Design review of a minibinder against a hydrolase

The starting design is a 63-residue minibinder that lays two helices and an N-terminal loop across the helices and loops of its target, a hydrolase or one domain of it.

Target sequence: MWKADWVDPRSTALLVIDVQQGFVNRHSRGVLPAVVRLVEGWRAAGAPVVLSRFHNEPGSPYETITGWTRLRTPEEQALVPELAPYTDSAAAIIEKAQASIFTPEGARIIRDAGWTDLVLCGIDTDACVYDSAMAAYQSGYRPWIVVDACASSGGSEYHDAALLLATRNLGAEQLVTSDNVLSQISGTQGAHA

Starting design: PADFDDESLRLFPEMLDALRDLVAAADRFDDDDGDDGEADIEARSARLNASLEAFQEAMRRNR

Structure prediction before any mutation:
Amino acid sequence: MWKADWVDPRSTALLVIDVQQGFVNRHSRGVLPAVVRLVEGWRAAGAPVVLSRFHNEPGSPYETITGWTRLRTPEEQALVPELAPYTDSAAAIIEKAQASIFTPEGARIIRDAGWTDLVLCGIDTDACVYDSAMAAYQSGYRPWIVVDACASSGGSEYHDAALLLATRNLGAEQLVTSDNVLSQISGTQGAHA
Amino acid sequence: PADFDDESLRLFPEMLDALRDLVAAADRFDDDDGDDGEADIEARSARLNASLEAFQEAMRRNR
Repeated sequence: MWKADWVDPRSTALLVIDVQQGFVNRHSRGVLPAVVRLVEGWRAAGAPVVLSRFHNEPGSPYETITGWTRLRTPEEQALVPELAPYTDSAAAIIEKAQASIFTPEGARIIRDAGWTDLVLCGIDTDACVYDSAMAAYQSGYRPWIVVDACASSGGSEYHDAALLLATRNLGAEQLVTSDNVLSQISGTQGAHA
Repeated sequence: PADFDDESLRLFPEMLDALRDLVAAADRFDDDDGDDGEADIEARSARLNASLEAFQEAMRRNR
């Protein structure tokens, strides 16, 4: 049976990566219920939740190198309405123009909070989630990828490829389900009032 | 980095199938489906959990 050694829920942050209107489509919308369950479970345990929000800009590397011009408008950039109840209680909302949540500001927030474990969900498994997981690993954190709460807006082929690479580069134990992590976070003593 | 053996290579696609089935079912879920819909989601979640655990166990044996 899978079990993480999270002793203190206040050291285990949920990172909700770029769950925004412009990234939600037929490939990704199916994970939204799991994302909401994770946020509710983390909040109930008194554990930190961080949200991120990506924006594209004219002249960005996305436009000049890859030709991708989406996520430019406020409507596209908006967090999904399912997350609206949780924005005020989030430990942070990290704005970024890059894939990884580890901007200079994001890195500072996570470091200063003293978190040891980063549980990742959101969009895209193969881009912003993957890049954030690798940056977390290289920075000395333990990243956990919630496989049923991540999706690729490009389709299951990209999602599957990301999980293949994450197995090789992080190890299979770092792939977890929403049930796994919800069970673990709800059992910690740090949530006692 | 972790390497796959033959069993792990067989189990990984099975875990991915369970995951795809769960996410597709969650995408189709309608509150009007009631208890039958919730039981279906729970059954598919259990299948994913079991298949991921089997894959992880196979990977551990290769260490």

On binder helix 1, Phe12 rests against target Leu163 and Leu164, Leu16 and Arg20 meet target Asp160, Leu19 covers target Val147, and Asp27 pairs with target Arg29. Helix 2 sets Leu48, Leu52, Phe55 and Met59 against target Thr167 and the loop from Ala172 to Thr177, with polar links alongside. The binder's N-terminal loop reaches target Arg168. All structures and outcomes here are model predictions, untested by experiment.

1. Assessed methionine 15 to phenylalanine; the binder is predicted to outperform the starting design. Met15, on helix 1, has no consistent partner, whereas Phe15 lies against target Val147 and Leu163. Covering this hydrophobic patch with a rigid ring probably outweighs the loss of the salt bridge between binder Asp3 and target Arg168. The edit is carried forward.

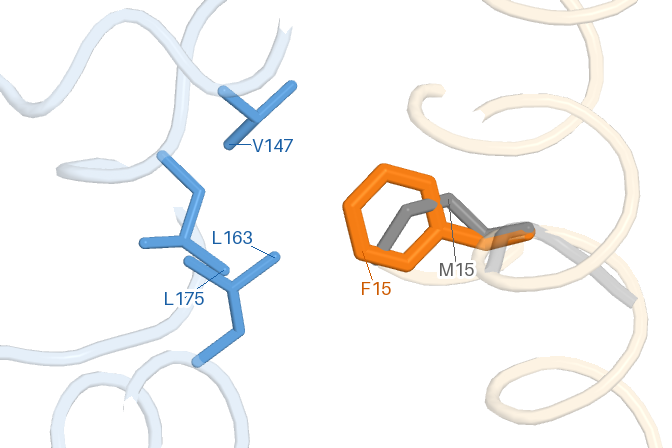
Methionine 15 to phenylalanine beside target Val147, Leu163 and Leu175, with the old side chain gray, the new one orange and target residues blue. In every panel, a dashed line is a polar contact in that particular model; the description keeps to bonds found in a majority of the models.

2. Should the binder carry proline 1 to leucine, arginine 20 to lysine, glutamine 56 to tryptophan and methionine 59 to tryptophan, its predicted affinity falls far below that of the best design so far. No reliable pose emerges. Before the edits, Arg20 forms a salt bridge with target Asp160, Gln56 hydrogen-bonds to the backbone of target Ala172 and Leu175, and Met59 touches that alanine. Two tryptophans may crowd this loop, though no edit can be singled out. All are dropped.

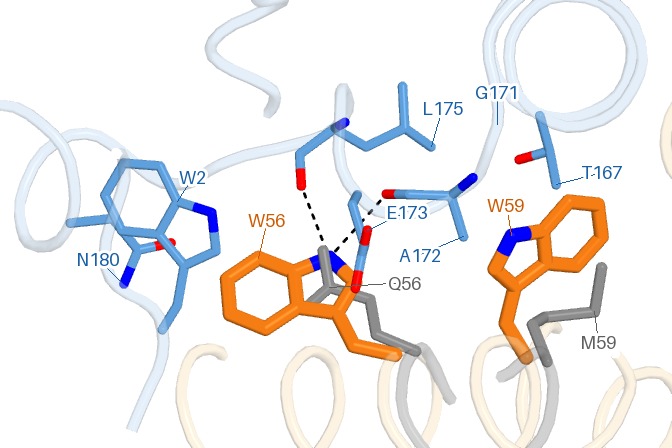
Glutamine 56 and methionine 59, each changed to tryptophan, near target Ala172, Glu173 and Leu175.

3. As for leucine 22 to histidine, asparagine 49 to aspartate, glutamate 53 to arginine and glutamine 56 to asparagine, the binder is predicted to bind far worse. Its placement becomes uncertain. In the best design so far, which stands, Asn49 hydrogen-bonds to target Thr177 and Asp179, and Glu53 to the backbone of target Met1. An aspartate could repel target Asp179, and the shorter Asn56 might not reach the target backbone.

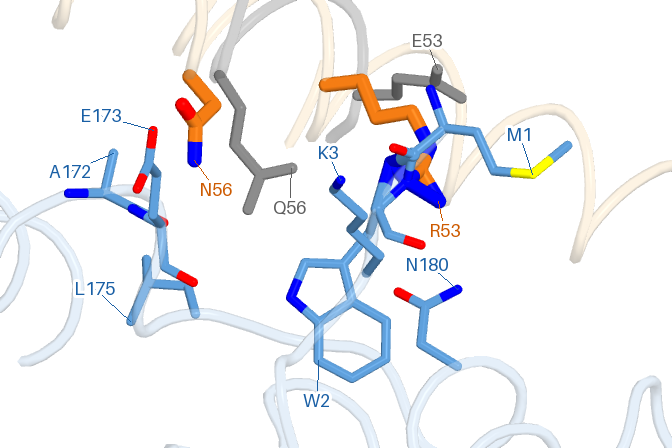
Glutamine 56 to asparagine and glutamate 53 to arginine, near target Met1, Ala172 and Leu175.

4. Assessed phenylalanine 12 to tyrosine, leucine 19 to phenylalanine, asparagine 49 to histidine and phenylalanine 55 to tyrosine; the modelled binder underperforms the best design so far by a wide margin. Binder Phe12, Leu19 and Phe55 normally cover largely nonpolar surface, including target Leu163, Val147 and Ala172 respectively. Added hydroxyls or bulk may fit poorly there, but there is no dependable pose to check this against. The edits are discarded.

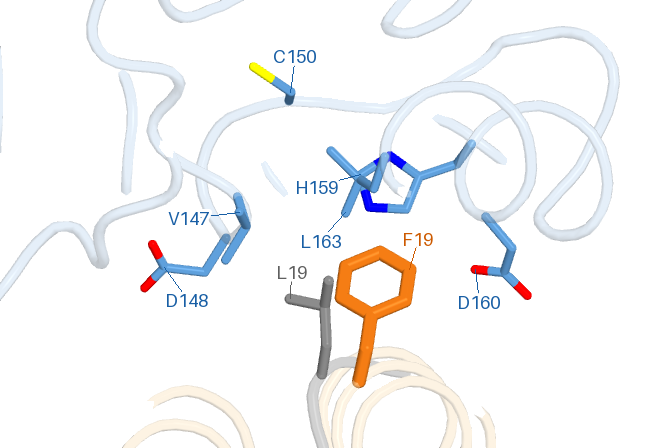
Leucine 19 to phenylalanine among target Val147, Asp148, His159 and Leu163.

5. Should the binder carry aspartate 27 to tyrosine, its affinity is expected to fall. Asp27, late in helix 1, touches target Arg29 and Gly30, while Tyr27 keeps only the arginine contact. In this setting the ring seems to offer too little in exchange for a negative charge beside an arginine. The edit is not adopted here.

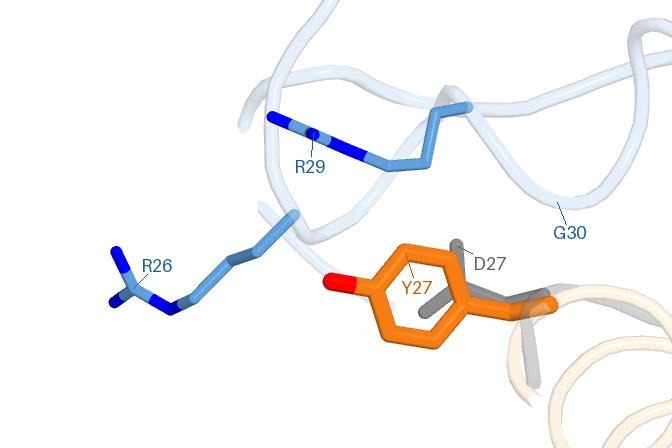
Aspartate 27 to tyrosine beside target Arg26, Arg29 and Gly30.

6. As for aspartate 3 to histidine, aspartate 27 to alanine, leucine 48 to isoleucine and phenylalanine 55 to leucine, predicted binding ends up far worse. The binder cannot be placed with confidence. Smaller side chains may weaken the contacts of Asp27 with target Arg29 and of Phe55 with target Thr167 and Ala172, while isoleucine changes the shape facing target Asp148 and Thr177. The effects cannot be separated, and none of the edits is kept.

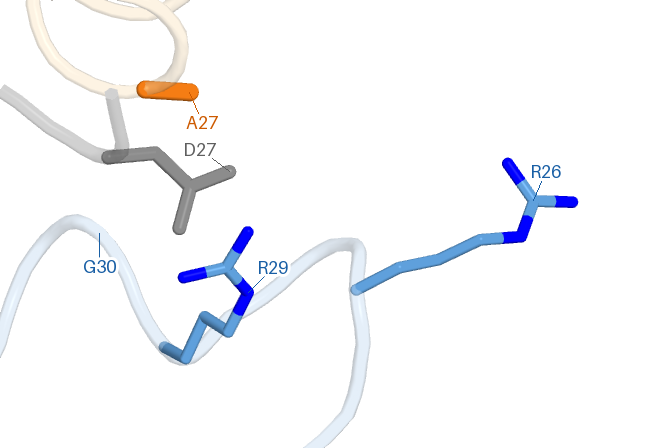
Aspartate 27 to alanine beside target Arg26, Arg29 and Gly30.

7. Assessed leucine 16 to arginine, arginine 20 to lysine, aspartate 27 to glutamate and leucine 48 to phenylalanine; the binder is predicted to fall far short of the best design so far. No trustworthy complex results. Both binder residues that meet target Asp160, Leu16 and Arg20, change at once, and a ring replaces the leucine against target Asp148 and Thr177. Disturbed packing at either site is plausible. The variant is set aside.

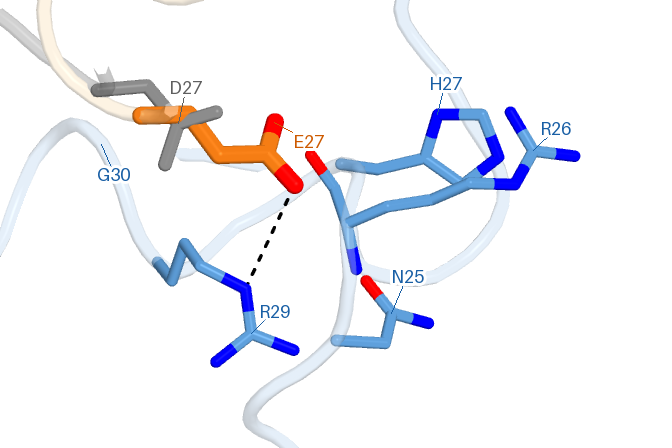
Aspartate 27 to glutamate near target Arg26, Arg29 and Gly30.

8. Should the binder carry leucine 16 to methionine, leucine 19 to alanine, glutamate 53 to aspartate and phenylalanine 55 to serine, its computed affinity drops steeply. The pose is unresolved. Alanine removes most of the side chain lying on target Val147, Asp148 and His159, and serine removes the ring on target Thr167 and Ala172. Lost hydrophobic packing on both helices is a likely cause, and the edits go no further.

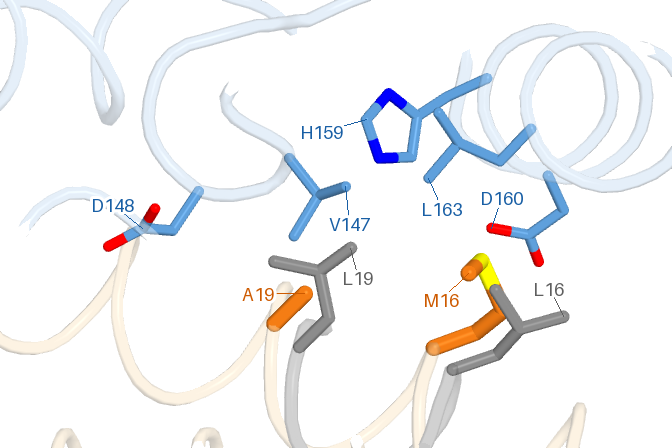
Leucine 19 to alanine and leucine 16 to methionine, near target Val147, Asp148, His159 and Asp160.

9. As for phenylalanine 12 to tryptophan, glutamate 14 to aspartate, valine 23 to tyrosine and glutamate 38 to aspartate, the binder is predicted to bind about as well as before. Trp12 retains target Leu163 and Leu164 and adds Leu175. Tyr23 trades the valine's contact with target Gly30 and Val31 for contact with target Asp148 and hydrogen bonds to the backbone of target Val147 and Cys150. Binder Arg20 also reaches target Ser156, while positions 14 and 38 stay unengaged. The new contacts bring no net gain, so the best design so far stands.

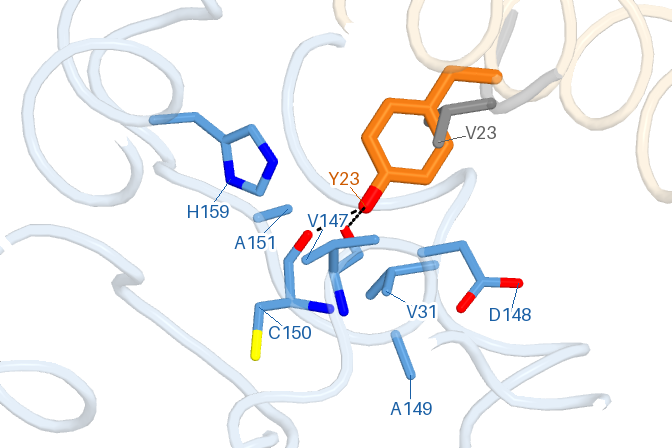
Valine 23 to tyrosine near target Val31, Val147, Asp148 and Cys150.

10. Assessed leucine 22 to histidine, alanine 24 to glutamate, aspartate 27 to tyrosine and aspartate 33 to glycine; the binder is predicted to outperform the best design so far. His22 settles against target Asp148, which the leucine only grazes. Tyr27 now contacts both target Arg29 and Gly30 and hydrogen-bonds to the arginine. Binder Glu24 and Gly33, like their predecessors, have no stable target partner. Elsewhere, Val23 shifts from target Val31 to Asp148, Asp30 reaches target Pro33, Leu19 leaves target His159, and binder Ser45 replaces Asn49 in bonding to target Asp179. Since Tyr27 alone fares worse, its value appears to depend on its companions, perhaps through a small change in how the helices sit. All four edits are carried forward.

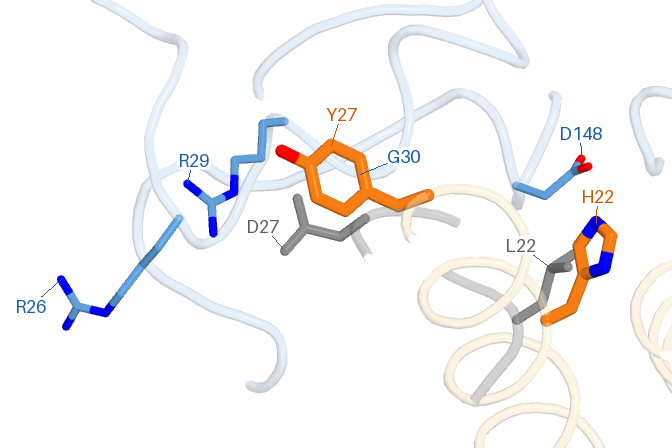
Aspartate 27 to tyrosine and leucine 22 to histidine, with target Arg29, Gly30 and Asp148.

11. Should the binder carry aspartate 30 to proline, its predicted affinity falls. The contact that Asp30 makes with target Pro33 disappears. Proline lacks a backbone amide hydrogen and may distort the end of helix 1. The edit is dropped.

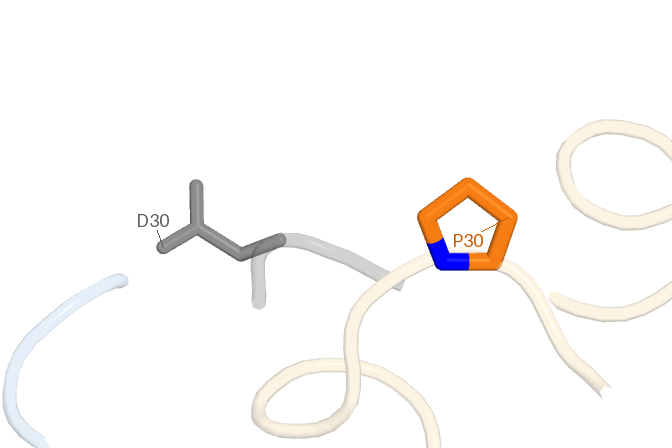
Aspartate 30 to proline, with the old binder laid onto the new pose and no target residue near enough to draw.

12. As for phenylalanine 12 to aspartate, asparagine 49 to methionine, leucine 52 to phenylalanine and glutamate 53 to glutamine, modelled binding ends up far worse. No convincing pose is found. In the earlier arrangement, Asp12 would put a charge against target Leu163 and Leu164, Met49 would give up the hydrogen bond to target Thr177, and Phe52 might crowd target Leu175 and Val176. Any of these could contribute, and nothing is retained.

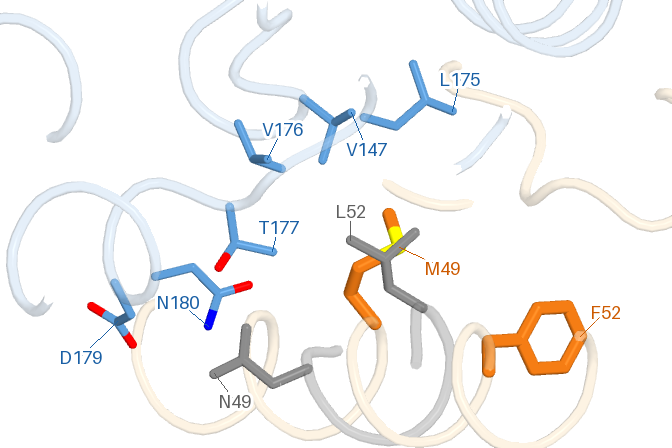
Leucine 52 to phenylalanine and asparagine 49 to methionine, laid onto the earlier design's pose near target Leu175, Val176 and Thr177.

13. Assessed aspartate 3 to glutamate; the binder is predicted to perform like the best design so far. Asp3, in the N-terminal loop, only brushes target Arg168, and Glu3 holds no lasting contact, so little seems to depend on this side chain. The edit is not taken up here.

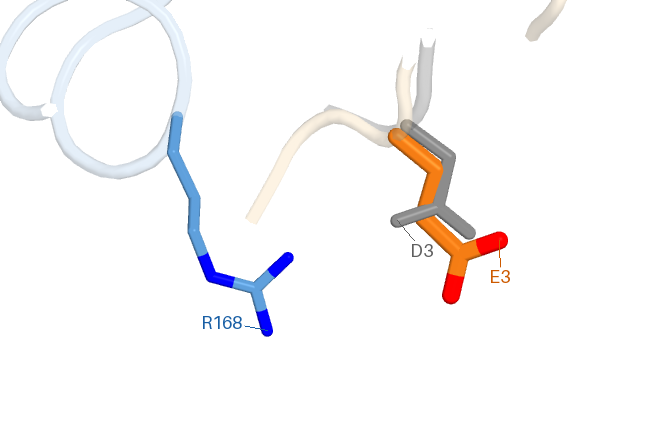
Aspartate 3 to glutamate near target Arg168.

14. Should the binder carry asparagine 49 to glutamine, its affinity is expected to hold steady. Either amide hydrogen-bonds from helix 2 to target Thr177, which suggests that the site accepts the extra length without profiting from it. Asn49 stays.

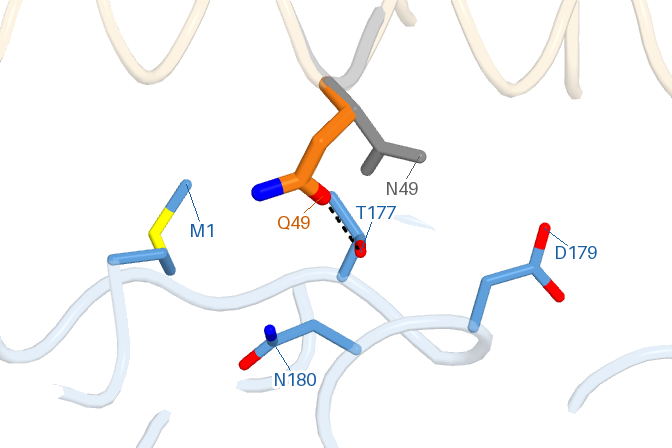
Asparagine 49 to glutamine beside target Thr177, Asp179 and Asn180.

15. As for glutamate 42 to arginine, predicted binding ends up about where it was. Neither side chain at this helix 2 position engages the target, which probably explains why reversing the charge matters so little. Glu42 remains.

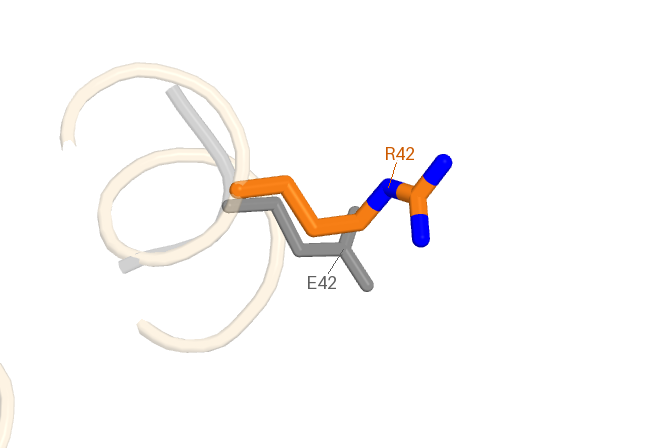
Glutamate 42 to arginine, with no target residue close enough to draw.

16. Assessed aspartate 30 to alanine; the modelled binder performs like the best design so far. Alanine rests on target Pro33 as aspartate does, so the carboxylate appears dispensable. This supports a backbone explanation for the proline result. The best design so far is unchanged.

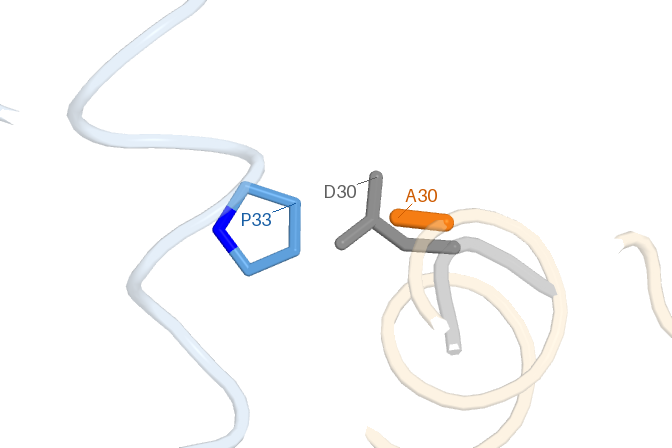
Aspartate 30 to alanine beside target Pro33.

17. Should the binder carry leucine 16 to histidine, its predicted affinity falls sharply. This edit alone leaves the binder without a reliable pose. Leu16 lies against target Asp160, but it also sits between binder Phe12 and Leu19 on the nonpolar face of helix 1. A polar ring may disrupt that packing despite the nearby acid. Leu16 is kept.

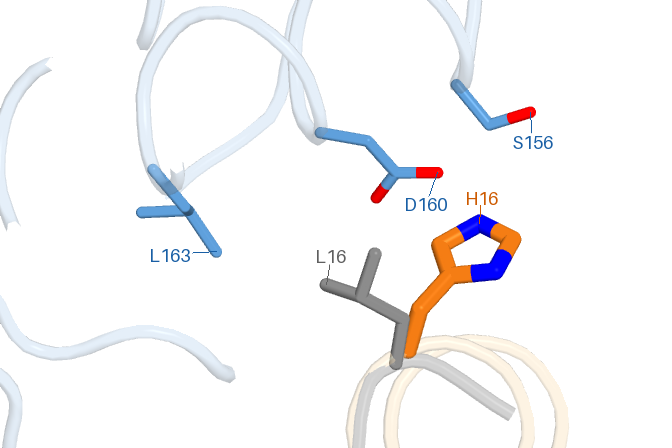
Leucine 16 to histidine near target Ser156, Asp160 and Leu163.

18. As for aspartate 3 to glutamate, aspartate 30 to alanine, aspartate 32 to glutamate and isoleucine 41 to valine, the binder is predicted to bind better. Ala30 keeps the contact with target Pro33, and Glu3 loses a marginal one with target Arg168. Binder positions 32, on helix 1, and 41, on helix 2, have no steady partner before or after. The first two edits are neutral singly and the others are never isolated. The contacts do not explain the gain. All four are carried forward.

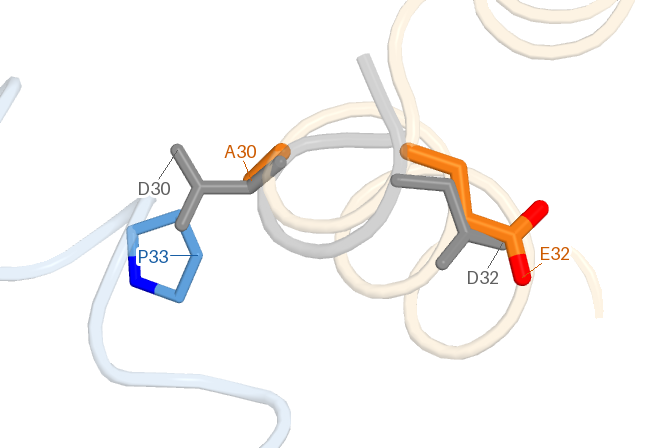
Aspartate 30 to alanine and aspartate 32 to glutamate, with target Pro33.

Variant 18 is the best design overall. It combines the edits of variants 1, 10 and 18, has a confidently modelled interface, and is predicted to bind far better than the start.

Final design: PAEFDDESLRLFPEFLDALRDHVEAAYRFADEGGDDGEADVEARSARLNASLEAFQEAMRRNR

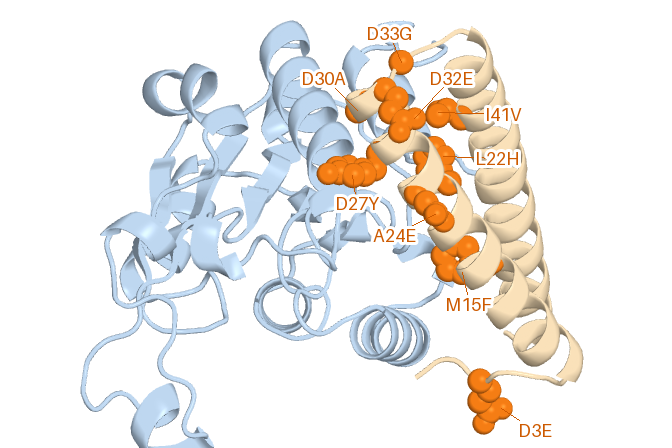
The whole final complex, with the target pale blue, the binder pale orange and side chains that differ from the start as orange spheres.

For this target, the predictions favor a hydrophobic face spanning both binder helices. Helix 1 wants aromatic rings at 12 and 15 over target Val147, Leu163 and Leu164, with leucines at 16 and 19. Single edits support Phe15 and Leu16 most directly. Helix 2 contributes Leu48, Leu52, Phe55 and Met59, although the evidence for these, as for Leu19, comes from contacts and grouped edits.

Around that face, the favored design keeps polar partners: Arg20 for target Asp160, Ser45 for target Asp179, either amide at 49 for target Thr177, Glu53 and Gln56 for the target backbone, and Arg60 for target Glu173. His22 against target Asp148 and Tyr27 against target Arg29 are favored as a set with binder Glu24 and Gly33. Alanine suffices opposite target Pro33.

The predictions argue against histidine at binder position 16, proline at 30 and tyrosine at 27 on its own. They also disfavor sets of edits that shrink, enlarge or add polarity to several central contact residues at once.